# A nanobody against ribosomal protein bS6

The starting design is a nanobody (VHH) that lies across the β-sheet of bS6, a small ribosomal subunit protein from Bacillota. All structures and binding outcomes here come from computational prediction, and none has been measured experimentally.

Target sequence: MRNYELLYIVKPTLDDEAREATLNKIKDIITSANGEVGEVDVWGSRKLAYPIQKFRDGVYTLVNFKADVDFPKELDRRLKIAEDVIRHVIVAQDEK

Starting nanobody: EVQLVESGGGLVQAGGSLRLSCVASGITIKNNLLAWYRQPPGNERDWVATIFGSFTDYADSVKGRFTVSRDNAKNTLYLQMNSLEPEDTATYYCWDLRVKIWGQGTLVTVSS

The predicted pose of the binder on its target:
Amino acid sequence: MRNYELLYIVKPTLDDEAREATLNKIKDIITSANGEVGEVDVWGSRKLAYPIQKFRDGVYTLVNFKADVDFPKELDRRLKIAEDVIRHVIVAQDEK
Amino acid sequence: EVQLVESGGGLVQAGGSLRLSCVASGITIKNNLLAWYRQPPGNERDWVATIFGSFTDYADSVKGRFTVSRDNAKNTLYLQMNSLEPEDTATYYCWDLRVKIWGQGTLVTVSS
Repeated sequence: MRNYELLYIVKPTLDDEAREATLNKIKDIITSANGEVGEVDVWGSRKLAYPIQKFRDGVYTLVNFKADVDFPKELDRRLKIAEDVIRHVIVAQDEK
Repeated sequence: EVQLVESGGGLVQAGGSLRLSCVASGITIKNNLLAWYRQPPGNERDWVATIFGSFTDYADSVKGRFTVSRDNAKNTLYLQMNSLEPEDTATYYCWDLRVKIWGQGTLVTVSS
């Protein structure tokens, strides 16, 4: 099991209920693969006054989780087809 | 009080190298999304590079020449700039998206 971070962005027009549903779906994907969801840090709405390539206006959430080394590829695949997630990044944390 | 302070700018000849630093105080930059921007004289700020954990990304105009990195122990973001061209002349800024703050900028001038 390794520690990972997921930063994901949802459309800024989603209501609170839809945002919570998206977060819960992500948590379920992780736990269904025997992962462990850690701290969830909602950064909130960001409007980019200056463009950043591949990052957009939206609501940003950081999710810490533990999972097997093979799982982040599956999470990446699942998030690419999620309707309300417009961008995501998964990185491994330095454990040593 | 939260600050980002850029340094390392200066005058350099084309083909040369510089390393910029962005030192954070009042926040921890580990696991934040950080970016470098530049503002050429008389122009708008343009995105240069992004770092989030081990993820990095670059504008096409600097790809292969610039490297963004982070030293968490020093709470410092870096931009290594190689093969500098006159078109790289700008004030360089660091940006932390999580806390939505800018640094004050450091001037880089590349002479031909």

Residues are numbered sequentially along each chain, without an antibody numbering scheme. CDR1 reaches target E5, L7 and W43, CDR2 covers a hydrophobic patch that includes target V89 and V91, and CDR3 runs beside target W43 and R46. The framework leans on the target loop around Y50. Mutations always refer to the nanobody, and each design is compared with the baseline, the best design up to that point.

## CDR2 and CDR3 on the sheet

The first design is F55L+R98L. Binder F55 contacts the target's own F55 and V89, while R98 forms a salt bridge with target D41, lies against W43 and makes a backbone hydrogen bond to R46. Predicted affinity is much lower, and the model finds no reliable pose. Losing either the aromatic ring or the salt bridge could be responsible.

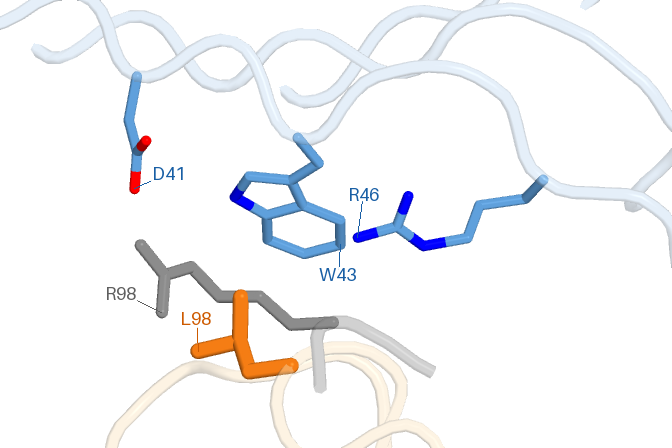
R98L near target D41, W43 and R46, overlaid on the baseline pose, with the old side chain gray, the new one orange and target residues blue. In every panel, a dashed line is a polar contact in that particular model; the text goes by what most predictions agree on, which may be fewer bonds.

G53L+F55E changes a glycine that grazes target V91, along with the ring resting on target F55 and V89. This design ranks far worse and has no dependable placement. Leucine may crowd the loop, and glutamate would bring charge to a nonpolar contact.

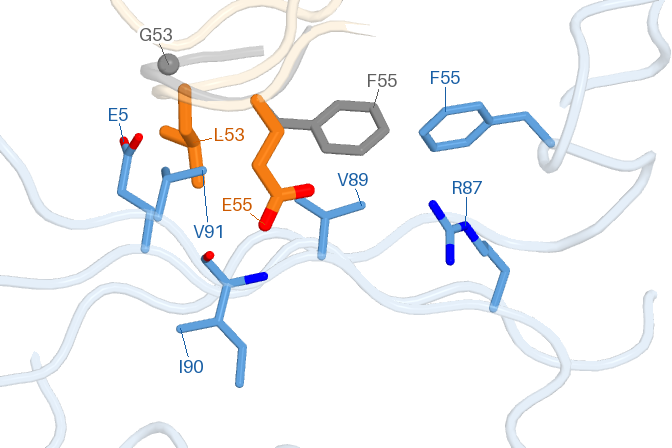
G53L and F55E overlaid on the baseline pose, near target E5, F55, R87, V89 and V91.

In S54D+L97S, the original serine only brushes target V91, whereas the leucine contacts target R46 and Y60 and hydrogen-bonds to R46 through its backbone. The modelled interface deteriorates. D54 finds no steady partner, S97 merely skims target E5 and L62, and the pose shifts, separating binder Y37 and R45 from target Y50. Serine may be too small to anchor CDR3, although its effect is not isolated.

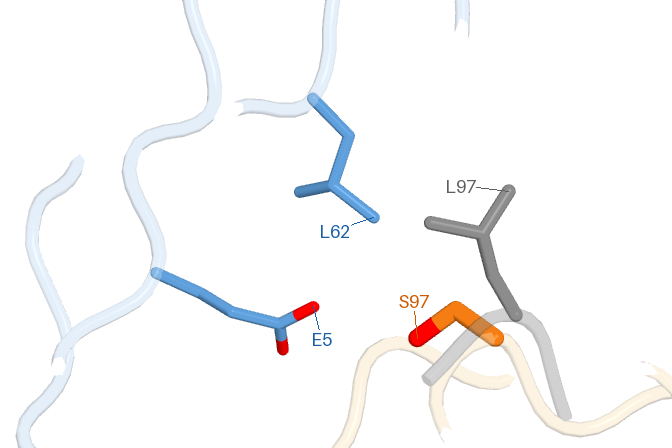
L97S near target E5 and L62, with the baseline binder overlaid on the new pose.

F52K replaces the CDR2 ring that sits among target L7, L62, V89 and V91. By the model, the nanobody is far less likely to bind, and no credible pose emerges. This hydrophobic patch probably cannot compensate for burying a lysine charge.

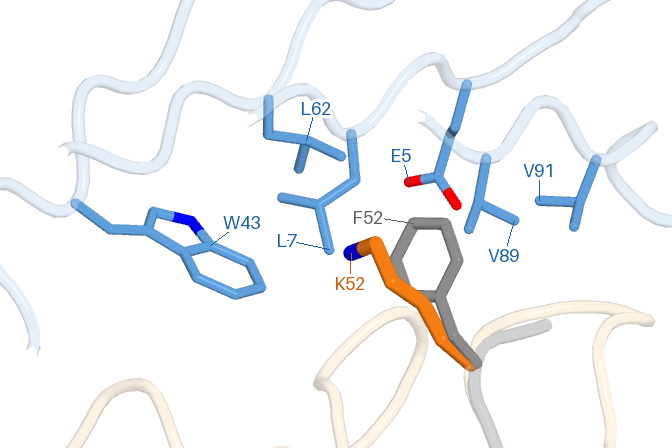
F52K overlaid on the baseline pose, among target L7, W43, L62, V89 and V91.

L97E puts an acid in place of the leucine beside target R46 and Y60. The mutation is predicted to be deleterious. The pose moves, and E97 ends up against target W43 and L62, close to the like charge of D41. Despite the nearby target arginine, this site seems to prefer a nonpolar side chain.

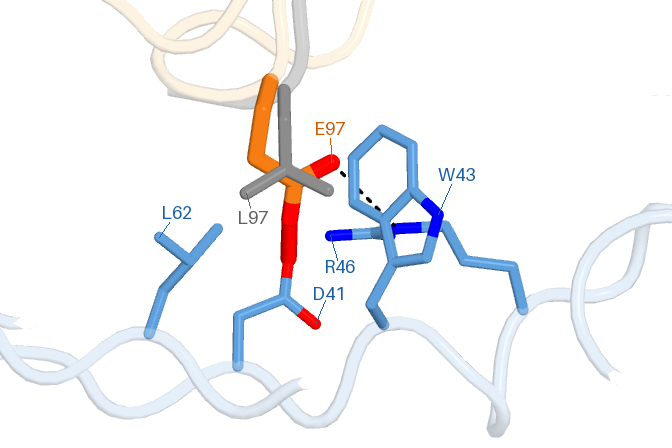
L97E near target D41, W43, R46 and L62, with the baseline binder overlaid on the new pose.

## The charged borders of the site

N31R+R98Y alters the CDR1 asparagine touching target E5 and the arginine paired with target D41. The design ranks worse. R31 forms salt bridges with target E5 and E39, and Y98 keeps the W43 contact and the backbone bond to R46, but the D41 bridge is gone. The new ion pairs apparently do not make up for that loss.

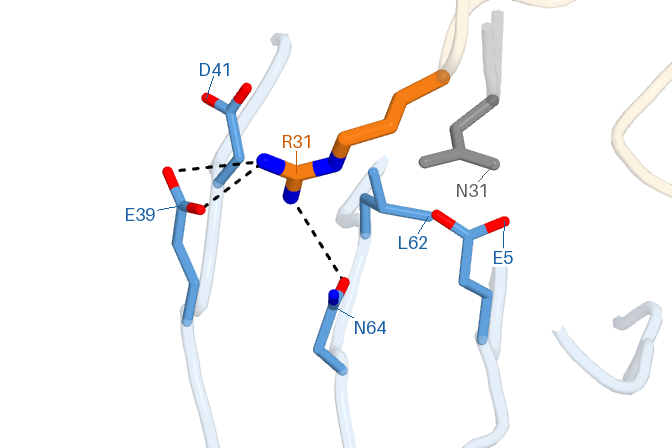
N31R with target E5, E39, D41, L62 and N64.

R98I changes only the arginine that engages target D41, W43 and R46. Predicted affinity is much lower, with no trustworthy pose. This isolates R98 as important, probably because it supplies both a charge for D41 and a long side chain to lay along W43.

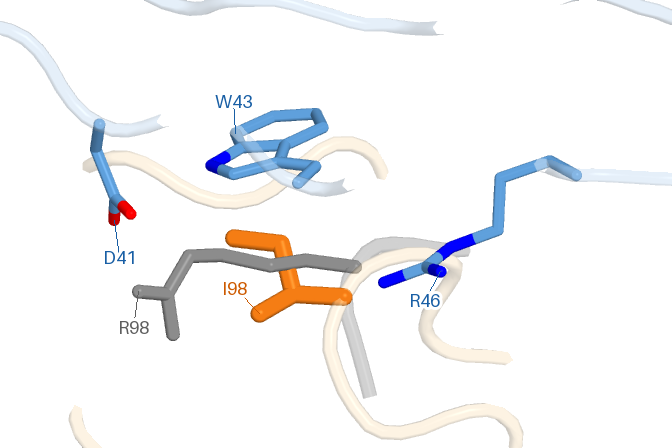
R98I with target D41, W43 and R46.

S54D+D57G combines a change at the serine skirting target V91 with removal of the aspartate that pairs with target K54. The pair is predicted to be strongly deleterious, and the model cannot settle on a complex. The lost salt bridge, the added acid or a more flexible CDR2 could each contribute.

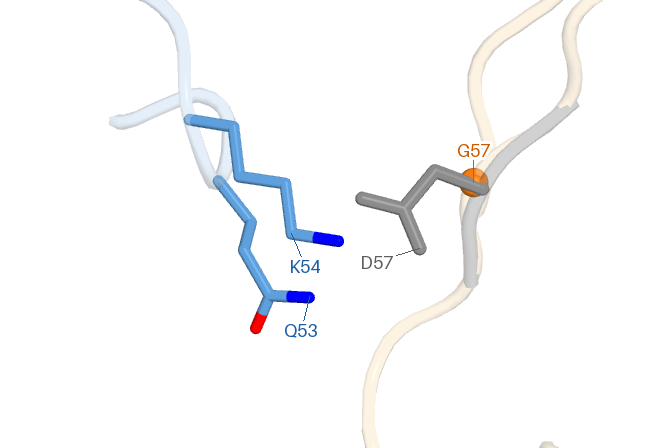
D57G overlaid on the baseline pose, near target Q53 and K54.

D57S+L97S replaces the same partner of target K54, together with the leucine against target R46 and Y60. The design ranks far worse. The nanobody adopts a different pose, in which S57 hydrogen-bonds to target Y60 and S97 has only glancing contact with E5 and L62. Removing anchors from both loops may leave too little to fix the original orientation.

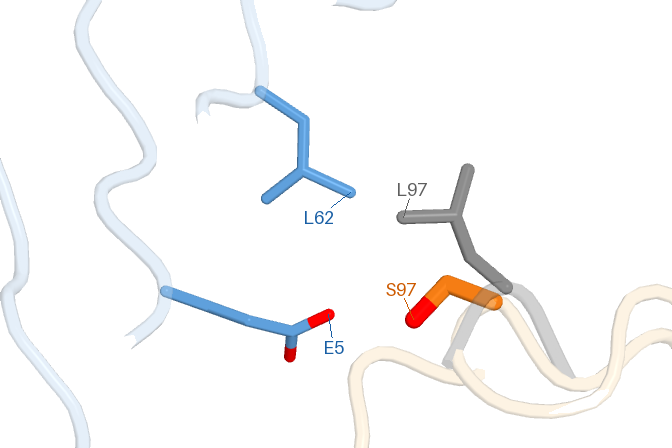
L97S near target E5 and L62, with the baseline binder overlaid on the new pose.

G53S+K100Q changes the glycine near target V91 and a lysine that lies against the positively charged target R46. The modelled interface improves, and this design becomes the baseline. S53 now rests on V91, and Q100 keeps the R46 contact without the like charge. The pose shifts, so that binder W47 gains target A49 and Y50, F52 gains E5, and Y37 loses Y50. Relief of repulsion is a plausible cause, though the two mutations are not separated.

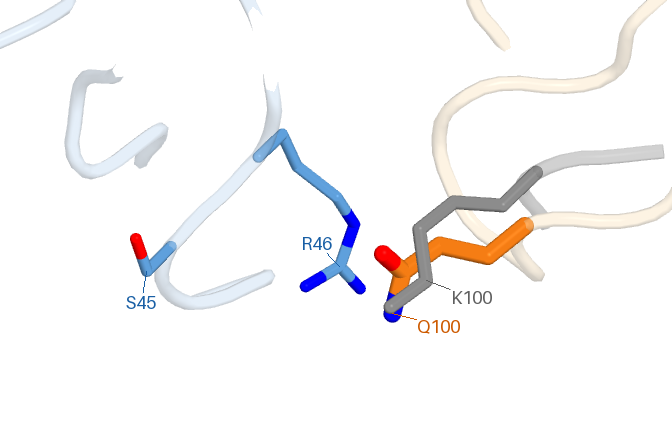
K100Q with target S45 and R46.

## The loops facing V91 and W43

S53V+R98L replaces the serine on target V91 and the arginine bridging to target D41. The model rates binding far less likely and gives no reliable pose. This agrees with the earlier losses of R98 and says little about valine at 53.

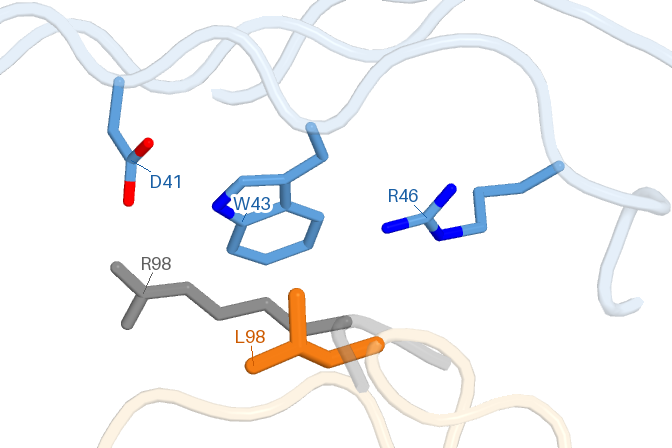
R98L with target D41, W43 and R46.

F55L+L97E alters the ring on target V89 and the leucine that now touches target W43, R46 and Y60. Predicted affinity is far lower, and the placement is uncertain. L97E is already unfavorable alone in the starting design, so the part played by F55L remains unknown.

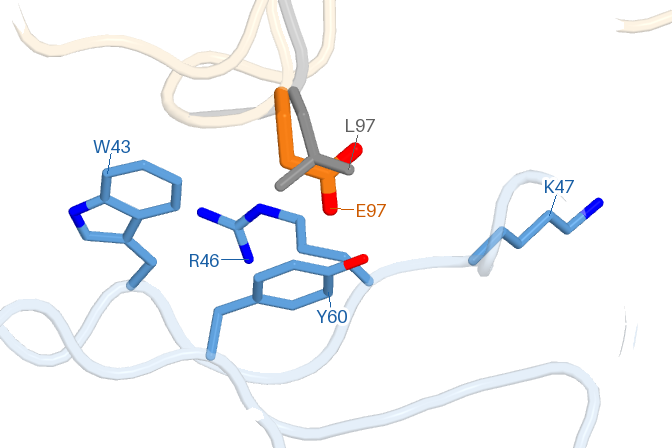
L97E overlaid on the baseline pose, near target W43, R46, K47 and Y60.

## CDR1 and the surrounding contacts

N31R+S53G changes an asparagine now only loosely touching target E5, W43, L62 and Q93, and returns the serine on target V91 to glycine. The design ranks better, and both mutations enter the baseline. R31 makes a salt bridge with E5, G53 has little contact with V91, and binder F52 gains target V89. The bridge may explain the gain, which would also point to R98Y as the costly half of N31R+R98Y.

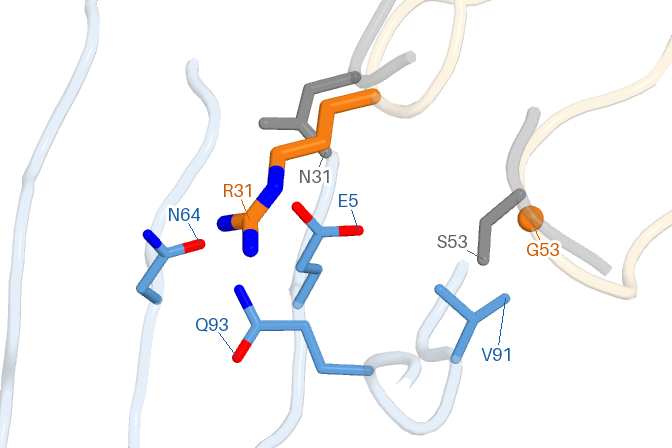
N31R and S53G with target E5, N64, V91 and Q93.

R31N+F55Y exchanges the arginine paired with target E5 and adds a hydroxyl to the ring on target V89. The modelled interface deteriorates sharply. N31 only brushes target E5 and W43, while Y55 keeps V89 and hydrogen-bonds to target R87. Losing the E5 bridge may contribute, but the contacts do not readily explain so large a drop.

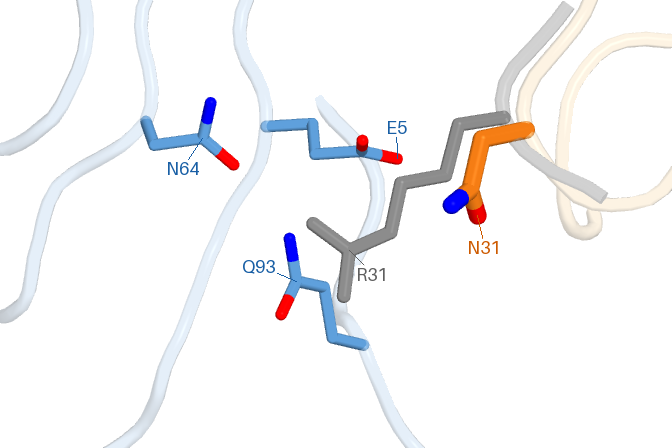
R31N with target E5, N64 and Q93.

R31V removes the salt bridge to target E5 with no other mutation. Predicted affinity is lower. V31 makes only marginal contact with target E5 and Q93, presumably because it offers the carboxylate neither a charge nor a side-chain hydrogen bond.

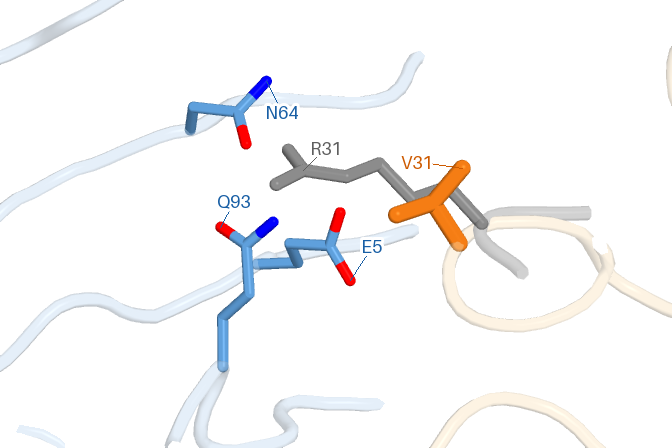
R31V with target E5, N64 and Q93.

L97E, applied to the current baseline, replaces the leucine between target W43, R46 and Y60. It is predicted to be strongly deleterious. E97 hydrogen-bonds to Y60 but loses W43 and R46. Elsewhere, binder L33 parts from target W43 and D57 loses the salt bridge it has by now formed with target R87. One polar bond appears to be a poor substitute for the leucine's fit.

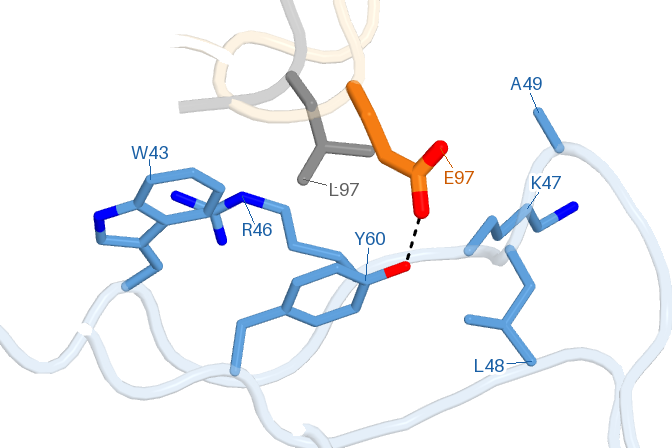
L97E with target W43, R46, K47, A49 and Y60.

F52R+L97G changes the ring spanning target E5, L7, L62, V89 and V91, and the leucine against target W43, R46 and Y60. This design ranks far worse, with no convincing complex. It likely strips both loops of their hydrophobic anchors, consistent with the other mutations at these positions.

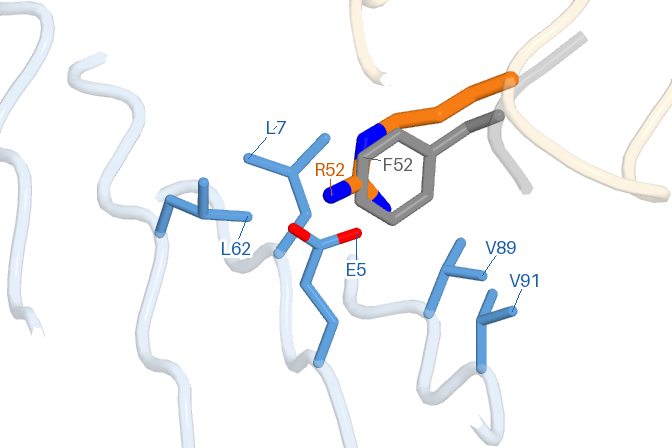
F52R with target E5, L7, L62, V89 and V91.

In N32S+F55T, the asparagine being replaced grazes target W43 and the phenylalanine covers target V89. The model makes this nanobody less likely to bind. S32 stays peripheral, and T55 leaves V89 for a faint contact with V91. The pose shifts, restoring binder Y37 to target Y50 but breaking the bridge from R31 to target E5. Loss of the ring is a plausible cause, though N32S cannot be excluded.

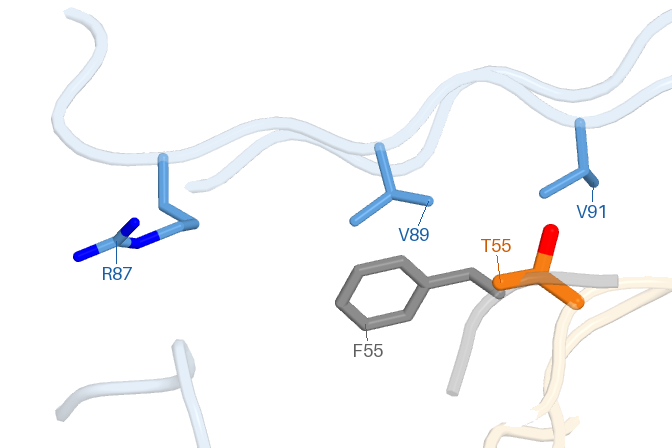
F55T with target R87, V89 and V91.

R31S shortens the side chain that forms the salt bridge with target E5. Predicted affinity is higher, and the mutation is carried forward. S31 hydrogen-bonds to E5, so a positive charge is not required here. A compact donor may satisfy the carboxylate with less loss of flexibility than arginine, whereas valine has no such donor and asparagine forms no such bond in these models.

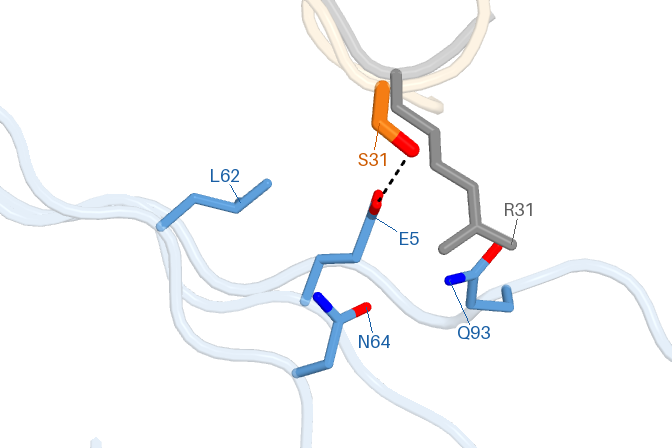
R31S with target E5, L62, N64 and Q93.

## What the target favors

The best design overall differs from the start by N31S+K100Q. It ranks far better than the starting nanobody, and its interface is predicted with confidence.

Final nanobody: EVQLVESGGGLVQAGGSLRLSCVASGITIKSNLLAWYRQPPGNERDWVATIFGSFTDYADSVKGRFTVSRDNAKNTLYLQMNSLEPEDTATYYCWDLRVQIWGQGTLVTVSS

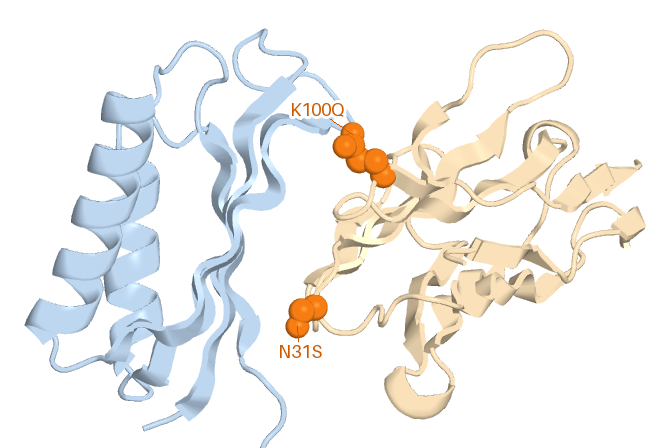
The final complex, with the target pale blue, the binder pale orange and the side chains that differ from the start as orange spheres.

The predictions favor a hydrophobic center with well-matched polar edges. Binder F52 covers target L7, L62, V89 and V91, L97 fits against target W43, R46 and Y60, and R98 pairs with target D41 while lying along W43. Single mutations support keeping all three side chains. Binder L33 adds contact with target L7 and W43, and W47 with target A49 and Y50, though neither is varied.

At the edges, the model prefers a small hydrogen-bond donor at binder position 31, facing target E5. Evidence from paired mutations also favors neutral glutamine at 100 beside target R46, phenylalanine at 55 on target V89, glycine or serine at 53, and aspartate at 57, which ends up bonded to target Y50 and R87.

The predictions argue against a positive charge at binder position 52, an acidic or very small residue at 97, a nonpolar residue at 31, and any replacement of R98 that gives up the salt bridge to target D41.